The binder, an antibody Fv, covers a surface of helices and loops on a DUF7882 domain-containing protein from Agromyces, where acidic side chains lie beside nonpolar patches. All structures and binding effects here are computed, not measured, and may be mistaken.

Target: MGTLHVGRITRIDLPDIVLAHVHAVVIAKLRIHEPVLVGWISPEGHRDEVLVHPTMPVVVNYDADDRIGLVRDWLERLMRSANGVGGLQLTPEAIEELAAIGGTRVDAGAPAPAS

Starting design: VH: EVQLVQSGAEVKKPGASVKVSCKASGYDITRSIMYWVRQAPGQGLEWIGEIYAGRNKINFNEKFKSRATLTVDTSTSTAYLELSSLRSEDTAVYYCAREGTDDYWGQGTLVTVSS VL: DIQMTQSPSSLSASVGDRVTITCKASQNVRFFLAWFQQKPGKAPKGLIRSISYLQSGVPSRFSGSGSGTDFTLTISSLQPEDFATYYCQQHRYTTVTFGQGTKVEIK

In silico complex, binder last:
């Protein structure tokens, strides 16, 4: 798991491959001076959002630093979301779908439920 | 380019141990999961376990947990599988693999256990 | 443990045929479903991750679909190099399981 930092107090924990994609999309928006709305589900289960303004610092901390490849189809999907009214929504399903491409196990550390 | 090169074939007697090596090049072995799979003659793939050396995290198939040891020597970029208390049903080709957006596999190591 | 069951165990097909292989998981594996190809005497090769994502260098005639517990690998027009054994794999939790494999043979 890596971390996206926005401004002074907002942090969002994401699998490294997801973090790389989100960071690329946020940078693309901020370079053209457009704010981007980013939404996610907190560990407590609450729906959280932050409007990332071009004047805010954005810092990423990766858990494992090796070769985080960007998946073109996913960059395009996330950019379309970021350009829309609803902003960049990091749903648990989207996080898992992208994480599964990189082999990251978002449920890692938990055994399979007994059948 | 990522390459995984395994040690040569081995013949062992029941009750012995075997240690299979997997030398990685083209990436940092401490920053991805290395996993091990075996394939008995004429049979399918069986996952043995995995090691994430950078986080000292190891997961095993319960079937092998008492007999298998996974290690990484970072100075030589080499992963090891050691399997003890060998029996004839341990005769198989043993593969190492690196998980990522693309999977990379070693060439396989035949281990034959016969009296 | 999550069991992965493939159907059929083997099939015979001709070049140009559309081939469909199914994989059923005993529990929901979400997106953590991959497909591998193995030719005799060779190591497995990754084909698909996250149900439908083609790995680098995999021809577009391969596709994956499904959700939850039921998954499909499709080869739209079988080529001579596609005669191999195919495995599905789940990797949702701390343990990984493969299906038993599907052998695709030339008719």

HC and LC denote the binder's heavy and light chains, each numbered sequentially. Each mutant is made from, and compared with, the parent sequence, meaning the best design so far.

LC Tyr53 rests on target Val71 and Ile101, and LC Arg92 forms a salt bridge with target Asp107. Which binds more strongly, the parent or a mutant with tryptophan in place of Tyr53 and glycine in place of Arg92?

Result: The parent, by a wide predicted margin. The mutant has no reliable placement on the target. Crowding by tryptophan or the loss of arginine's charge could be responsible.

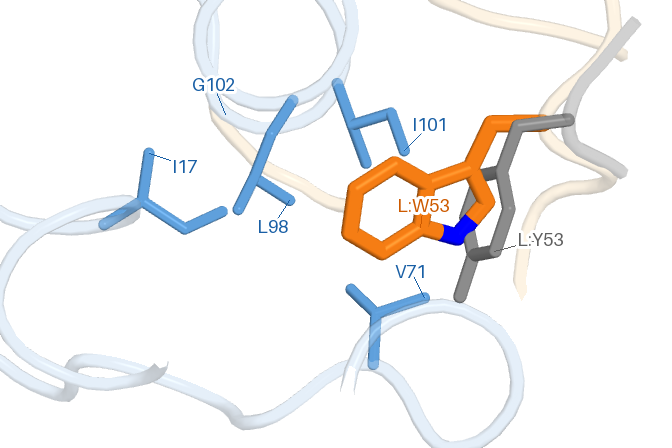
Tryptophan in place of LC Tyr53, overlaid on the parent's pose near target Val71 and Ile101, with the old side chain gray, the new orange and target residues blue. Throughout, dashed lines are the polar contacts of just the one model drawn; the discussion ignores those that don't recur across predictions.

HC Thr101, in CDR-H3, touches target Ile101. With glutamine in its place, is binding expected to rise, fall or hold?

Result: It is predicted to rise, and this mutant becomes the parent. Glutamine keeps Ile101, adds target Ile17 and Gly69, and hydrogen-bonds to the Gly69 backbone. Its longer polar side chain probably reaches what threonine cannot.

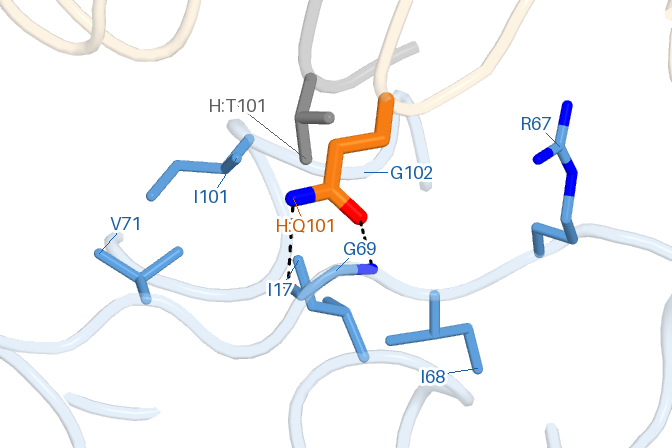
Glutamine in place of HC Thr101, with target Ile17, Gly69 and Ile101.

LC Phe31, in CDR-L1, lies against target Glu93, Glu96 and Glu97. Is glycine in its place likely to gain or lose affinity?

Result: A large loss is predicted, with no dependable pose. The ring probably covers the nonpolar stems of these glutamates, which glycine leaves bare.

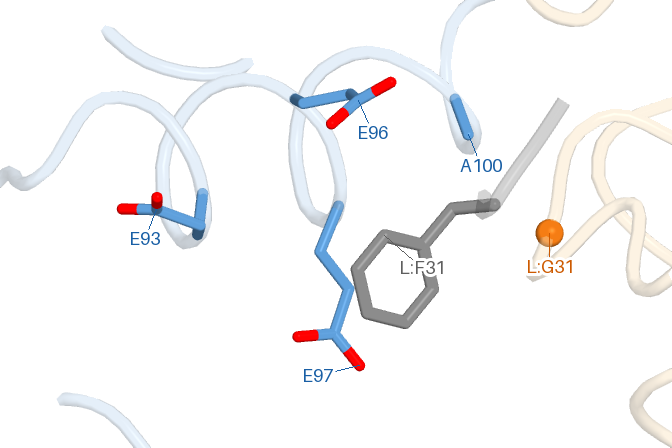
Glycine in place of LC Phe31, with target Glu93, Glu96 and Glu97.

HC Arg55 pairs with target Asp63, and LC Tyr93 lies along target Pro111, Ala112 and Pro113. Does binding survive asparagine in place of Arg55 and leucine in place of Tyr93?

Result: No, predicted binding weakens sharply, and the pose is uncertain. A salt bridge and a ring suited to stacking on proline go together, so neither can be singled out.

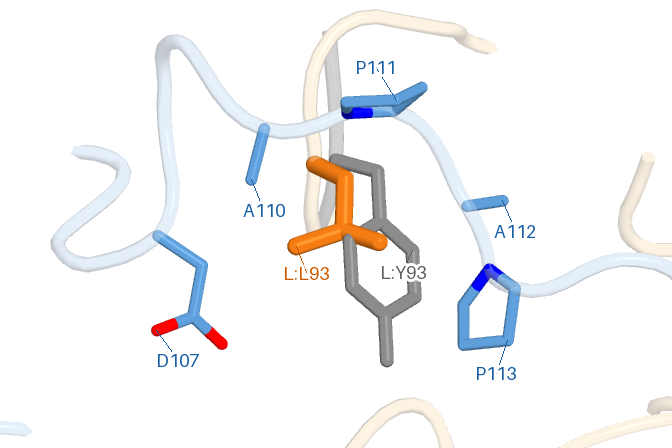
Leucine in place of LC Tyr93, overlaid on the parent's pose near target Pro111, Ala112 and Pro113.

LC Phe31 meets the target's glutamates and LC Tyr93 its prolines. Do leucine in place of Phe31 and phenylalanine in place of Tyr93 improve, impair or maintain binding?

Result: They greatly impair predicted binding, leaving no trustworthy pose. Losing the ring at 31 would fit the glycine result, but tyrosine's missing hydroxyl may also matter.

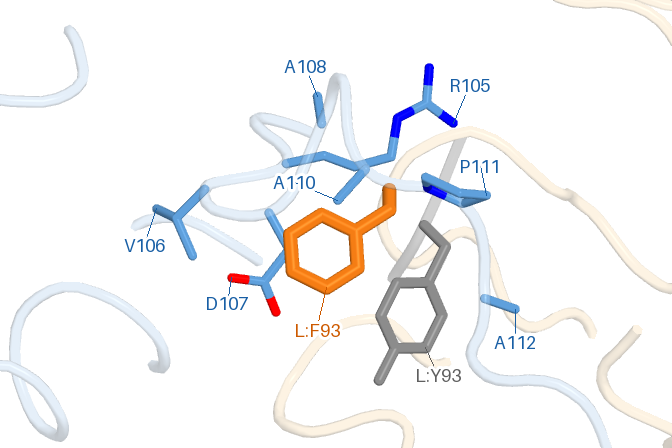
Phenylalanine in place of LC Tyr93, overlaid on the parent's pose near target Asp107, Pro111 and Ala112.

HC Tyr27 has no stable target contact, while LC Tyr53 covers target Val71 and Ile101. For tighter binding, is histidine in place of Tyr27 with glutamate in place of Tyr53 worth synthesizing?

Result: No, it is predicted to bind far worse, with no clear pose. Glutamate seems ill suited to a nonpolar patch, though histidine could contribute by disturbing CDR-H1.

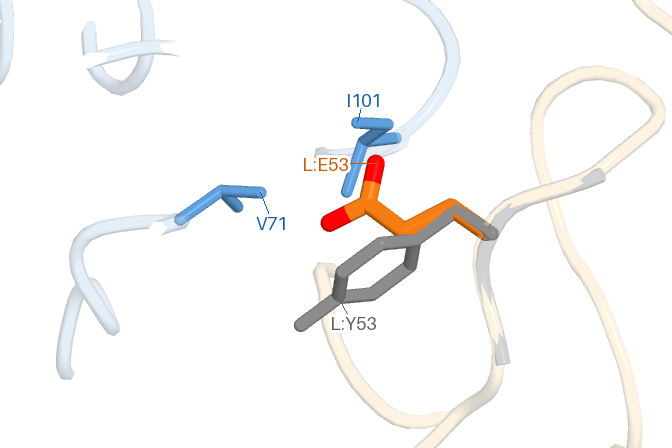
Glutamate in place of LC Tyr53, overlaid on the parent's pose near target Val71 and Ile101.

HC Gly54 makes no lasting contact, and LC Gln27 touches target Pro113 and hydrogen-bonds to its backbone. How does a mutant with arginine in place of Gly54 and methionine in place of Gln27 rank against the parent?

Result: It is predicted to bind more strongly and becomes the parent. Arginine bonds to both the carboxylate and backbone of target Asp63, while methionine keeps only the packing on Pro113. An unfavorable approach of HC Asp28 to target Asp65 also disappears. The added charge plausibly helps, but neither mutation is tested alone.

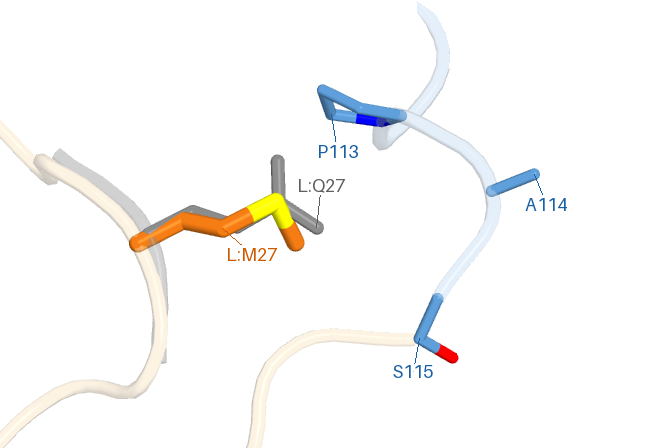
Methionine in place of LC Gln27, with target Pro113, Ala114 and Ser115.

HC Arg55 pairs with target Asp63, and HC Gly100 grazes target Asp66 and Ile101 through Gly103. Should glycine in place of Arg55 and tyrosine in place of Gly100 gain, lose or keep binding?

Result: A loss is predicted. The salt bridge goes, tyrosine makes only glancing contact, and HC Asp28 releases target Asp65. Both mutants lacking Arg55 fare worse, suggesting that its charge helps, though each carries another mutation.

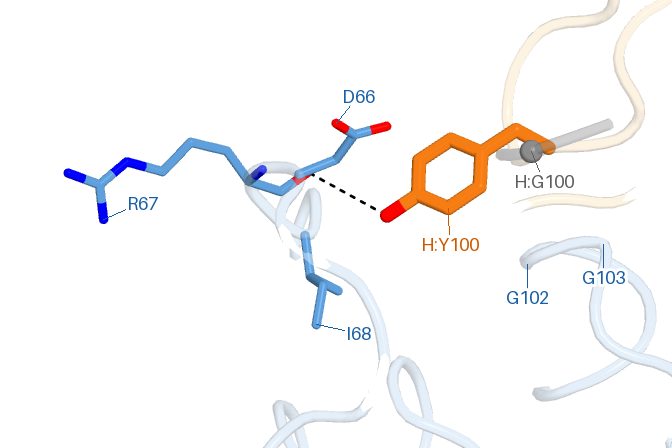
Tyrosine in place of HC Gly100, with target Arg67, Ile68, Gly102 and Gly103.

LC His91, in CDR-L3, sits against target Arg105. What is leucine in its place likely to do to affinity?

Result: Predicted affinity falls steeply, and no convincing pose emerges. A flat, polar ring may suit this charged neighbor better than a branched hydrocarbon does.

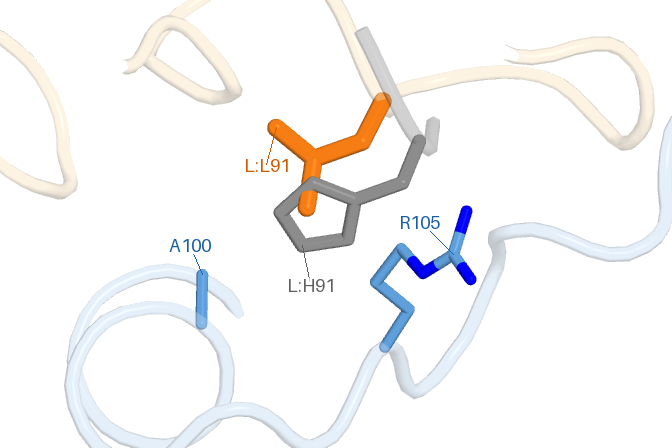
Leucine in place of LC His91, with target Ala100 and Arg105.

LC Arg49, a framework residue, touches target Ile101 and hydrogen-bonds to the backbones of Ile101 and Gly102. Does binding remain intact with threonine in its place?

Result: No, it weakens in the prediction. Threonine keeps the Ile101 contacts but loses the bond to Gly102, and neighboring contacts shift. Arginine's reach probably serves this helix end, where backbone carbonyls tend to be exposed.

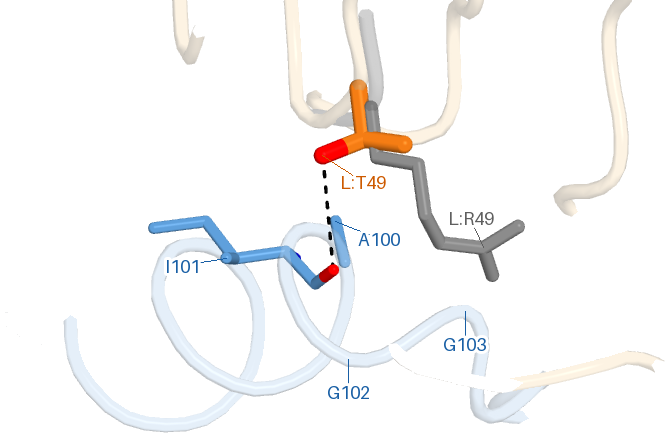
Threonine in place of LC Arg49, with target Ile101 and Gly102.

HC Ile33, in CDR-H1, only brushes target Gly103. Would lysine in its place improve, impair or maintain binding?

Result: It improves predicted binding, and this mutant becomes the parent. Lysine lies near the like charge of target Arg105, LC Arg49 gains contact with target Gly103, and HC Gln101 loses target Ile101. These contacts do not readily explain the gain.

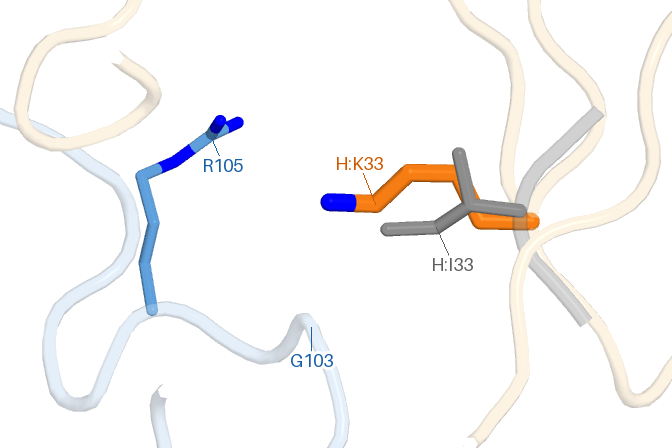
Lysine in place of HC Ile33, with target Gly103 and Arg105.

HC Arg31 hydrogen-bonds to the backbones of target Tyr62, Asp63 and Asp65 and lies against Ala64 and Asp65. Is aspartate in its place worth making for tighter binding?

Result: No, predicted binding is far worse, with no credible pose. Aspartate lacks arginine's reach and hydrogen-bond donors, and this acidic loop probably repels it.

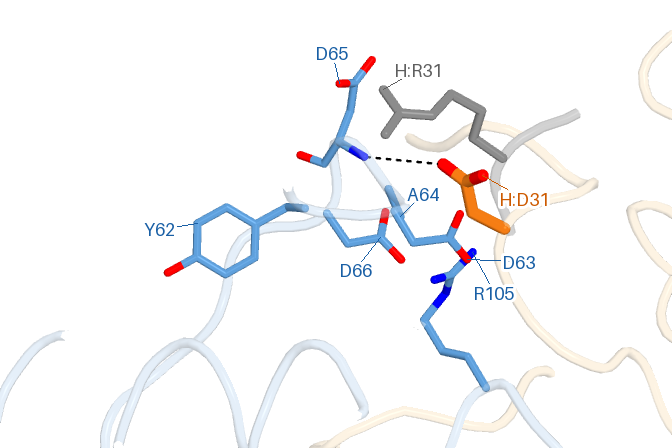
Aspartate in place of HC Arg31, with target Tyr62 through Asp66.

HC Arg31 grips that acidic loop, and LC Tyr93 covers target Pro111 through Pro113. Which binds more strongly, the parent or a mutant with asparagine in place of Arg31 and glutamate in place of Tyr93?

Result: The prediction favors the parent. Asparagine merely skims the loop, and HC Asp28 and Arg54 lose contacts there. Glutamate trades the proline packing for a backbone hydrogen bond to target Arg105. Either mutation could account for the decline.

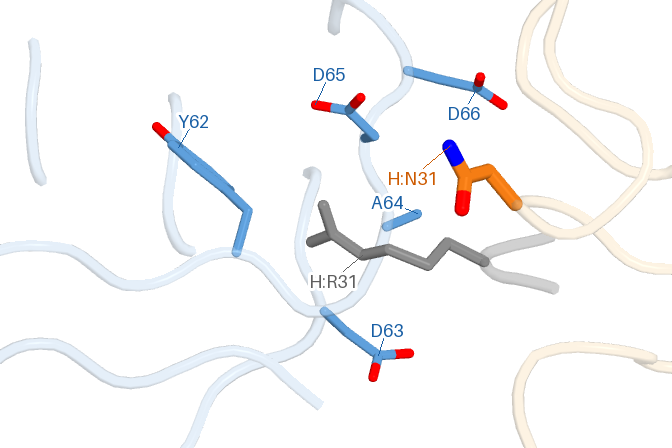
Asparagine in place of HC Arg31, with target Ala64, Asp65 and Asp66.

LC Thr94 hydrogen-bonds to the backbone of target Ala110. With leucine in its place, is binding expected to rise, fall or hold?

Result: It is predicted to hold, and the parent stays. Leucine loses those bonds and only grazes target Pro111. HC Tyr35 and Glu99 engage target Arg105, which may compensate.

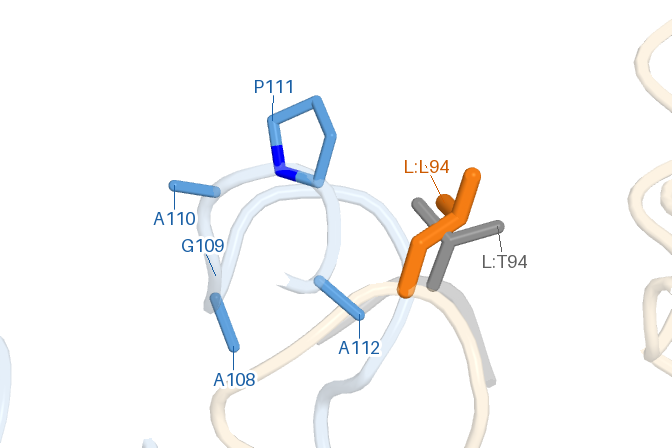
Leucine in place of LC Thr94, with target Ala110 and Pro111.

LC Ser50, in CDR-L2, hydrogen-bonds to the backbone of target Glu97 and nestles against Ala100 and Ile101. Is isoleucine in its place likely to gain or lose affinity?

Result: A large loss is predicted. Isoleucine touches Glu97 and Ile101 but loses the hydrogen bond and Ala100, while HC Gln101 loses target Ile17 and Asp66. The site probably calls for something small and polar.

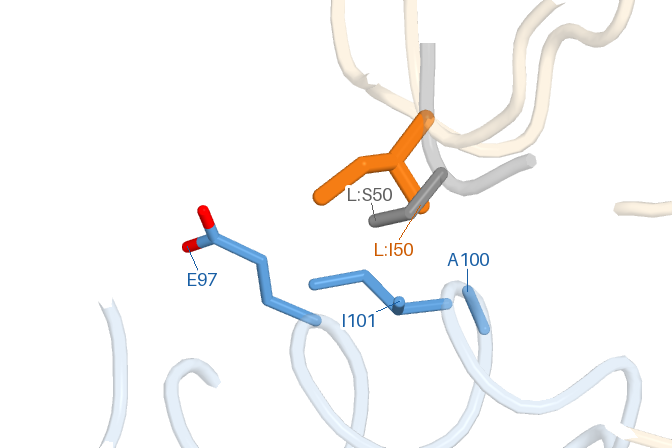
Isoleucine in place of LC Ser50, with target Glu97, Ala100 and Ile101.

HC Tyr52, in CDR-H2, lies against target Asp63 and hydrogen-bonds to it. Does binding survive lysine in its place?

Result: Not intact, as predicted binding weakens. Lysine forms a salt bridge with Asp63, but HC Arg54 loses its own, and HC Arg31 and Gln101 lose backbone bonds to the loop. The new charge may simply compete with an existing one.

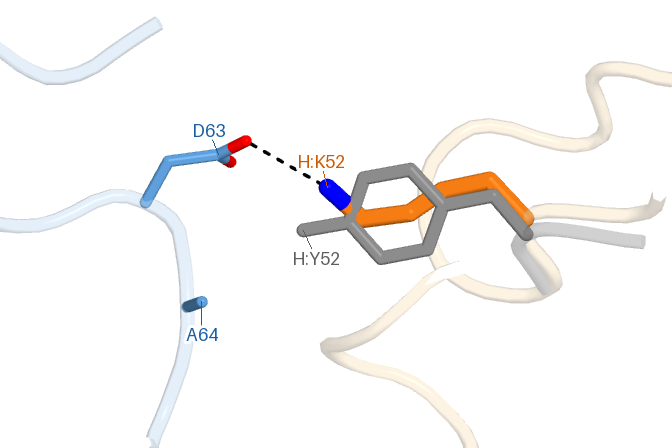
Lysine in place of HC Tyr52, with target Asp63 and Ala64.

The best design carries HC Lys33, Arg54 and Gln101 and LC Met27. It is predicted to bind far better than the start, with moderate confidence in the modelled interface.

Final design: VH: EVQLVQSGAEVKKPGASVKVSCKASGYDITRSKMYWVRQAPGQGLEWIGEIYARRNKINFNEKFKSRATLTVDTSTSTAYLELSSLRSEDTAVYYCAREGQDDYWGQGTLVTVSS VL: DIQMTQSPSSLSASVGDRVTITCKASMNVRFFLAWFQQKPGKAPKGLIRSISYLQSGVPSRFSGSGSGTDFTLTISSLQPEDFATYYCQQHRYTTVTFGQGTKVEIK

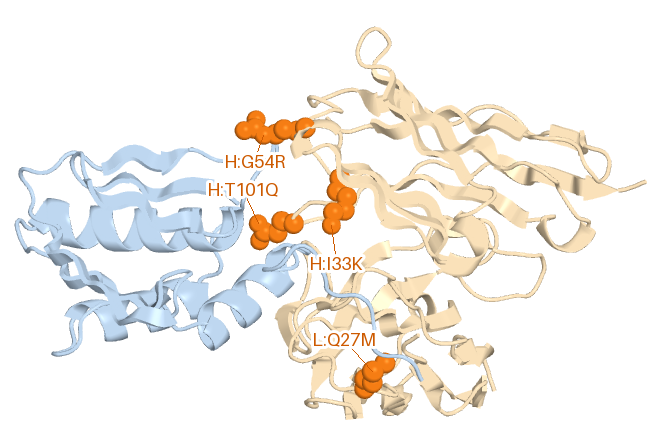
The final complex, target pale blue and binder pale orange, with side chains changed from the start as orange spheres.

Against the target's acidic loop, Asp63 through Asp66, the predictions favor arginine at HC 31 and tyrosine at HC 52, with arginines at HC 54 and 55 supported only by paired mutations. They favor glutamine at HC 101 to reach target Gly69, and lysine at HC 33 for unclear reasons.

Along the target helix bearing Glu96 through Ile101, they favor an aromatic ring at LC 31, a long hydrogen-bond donor at LC 49 and a small polar residue at LC 50. Histidine is preferred to leucine at LC 91. Tyrosines at LC 53 and 93 seem worth keeping, though neither is changed alone, while LC 94 tolerates leucine. The predictions argue against an acidic residue facing the acidic loop at HC 31, bulk at LC 50, and giving up a well-seated ring for another charge at target Asp63.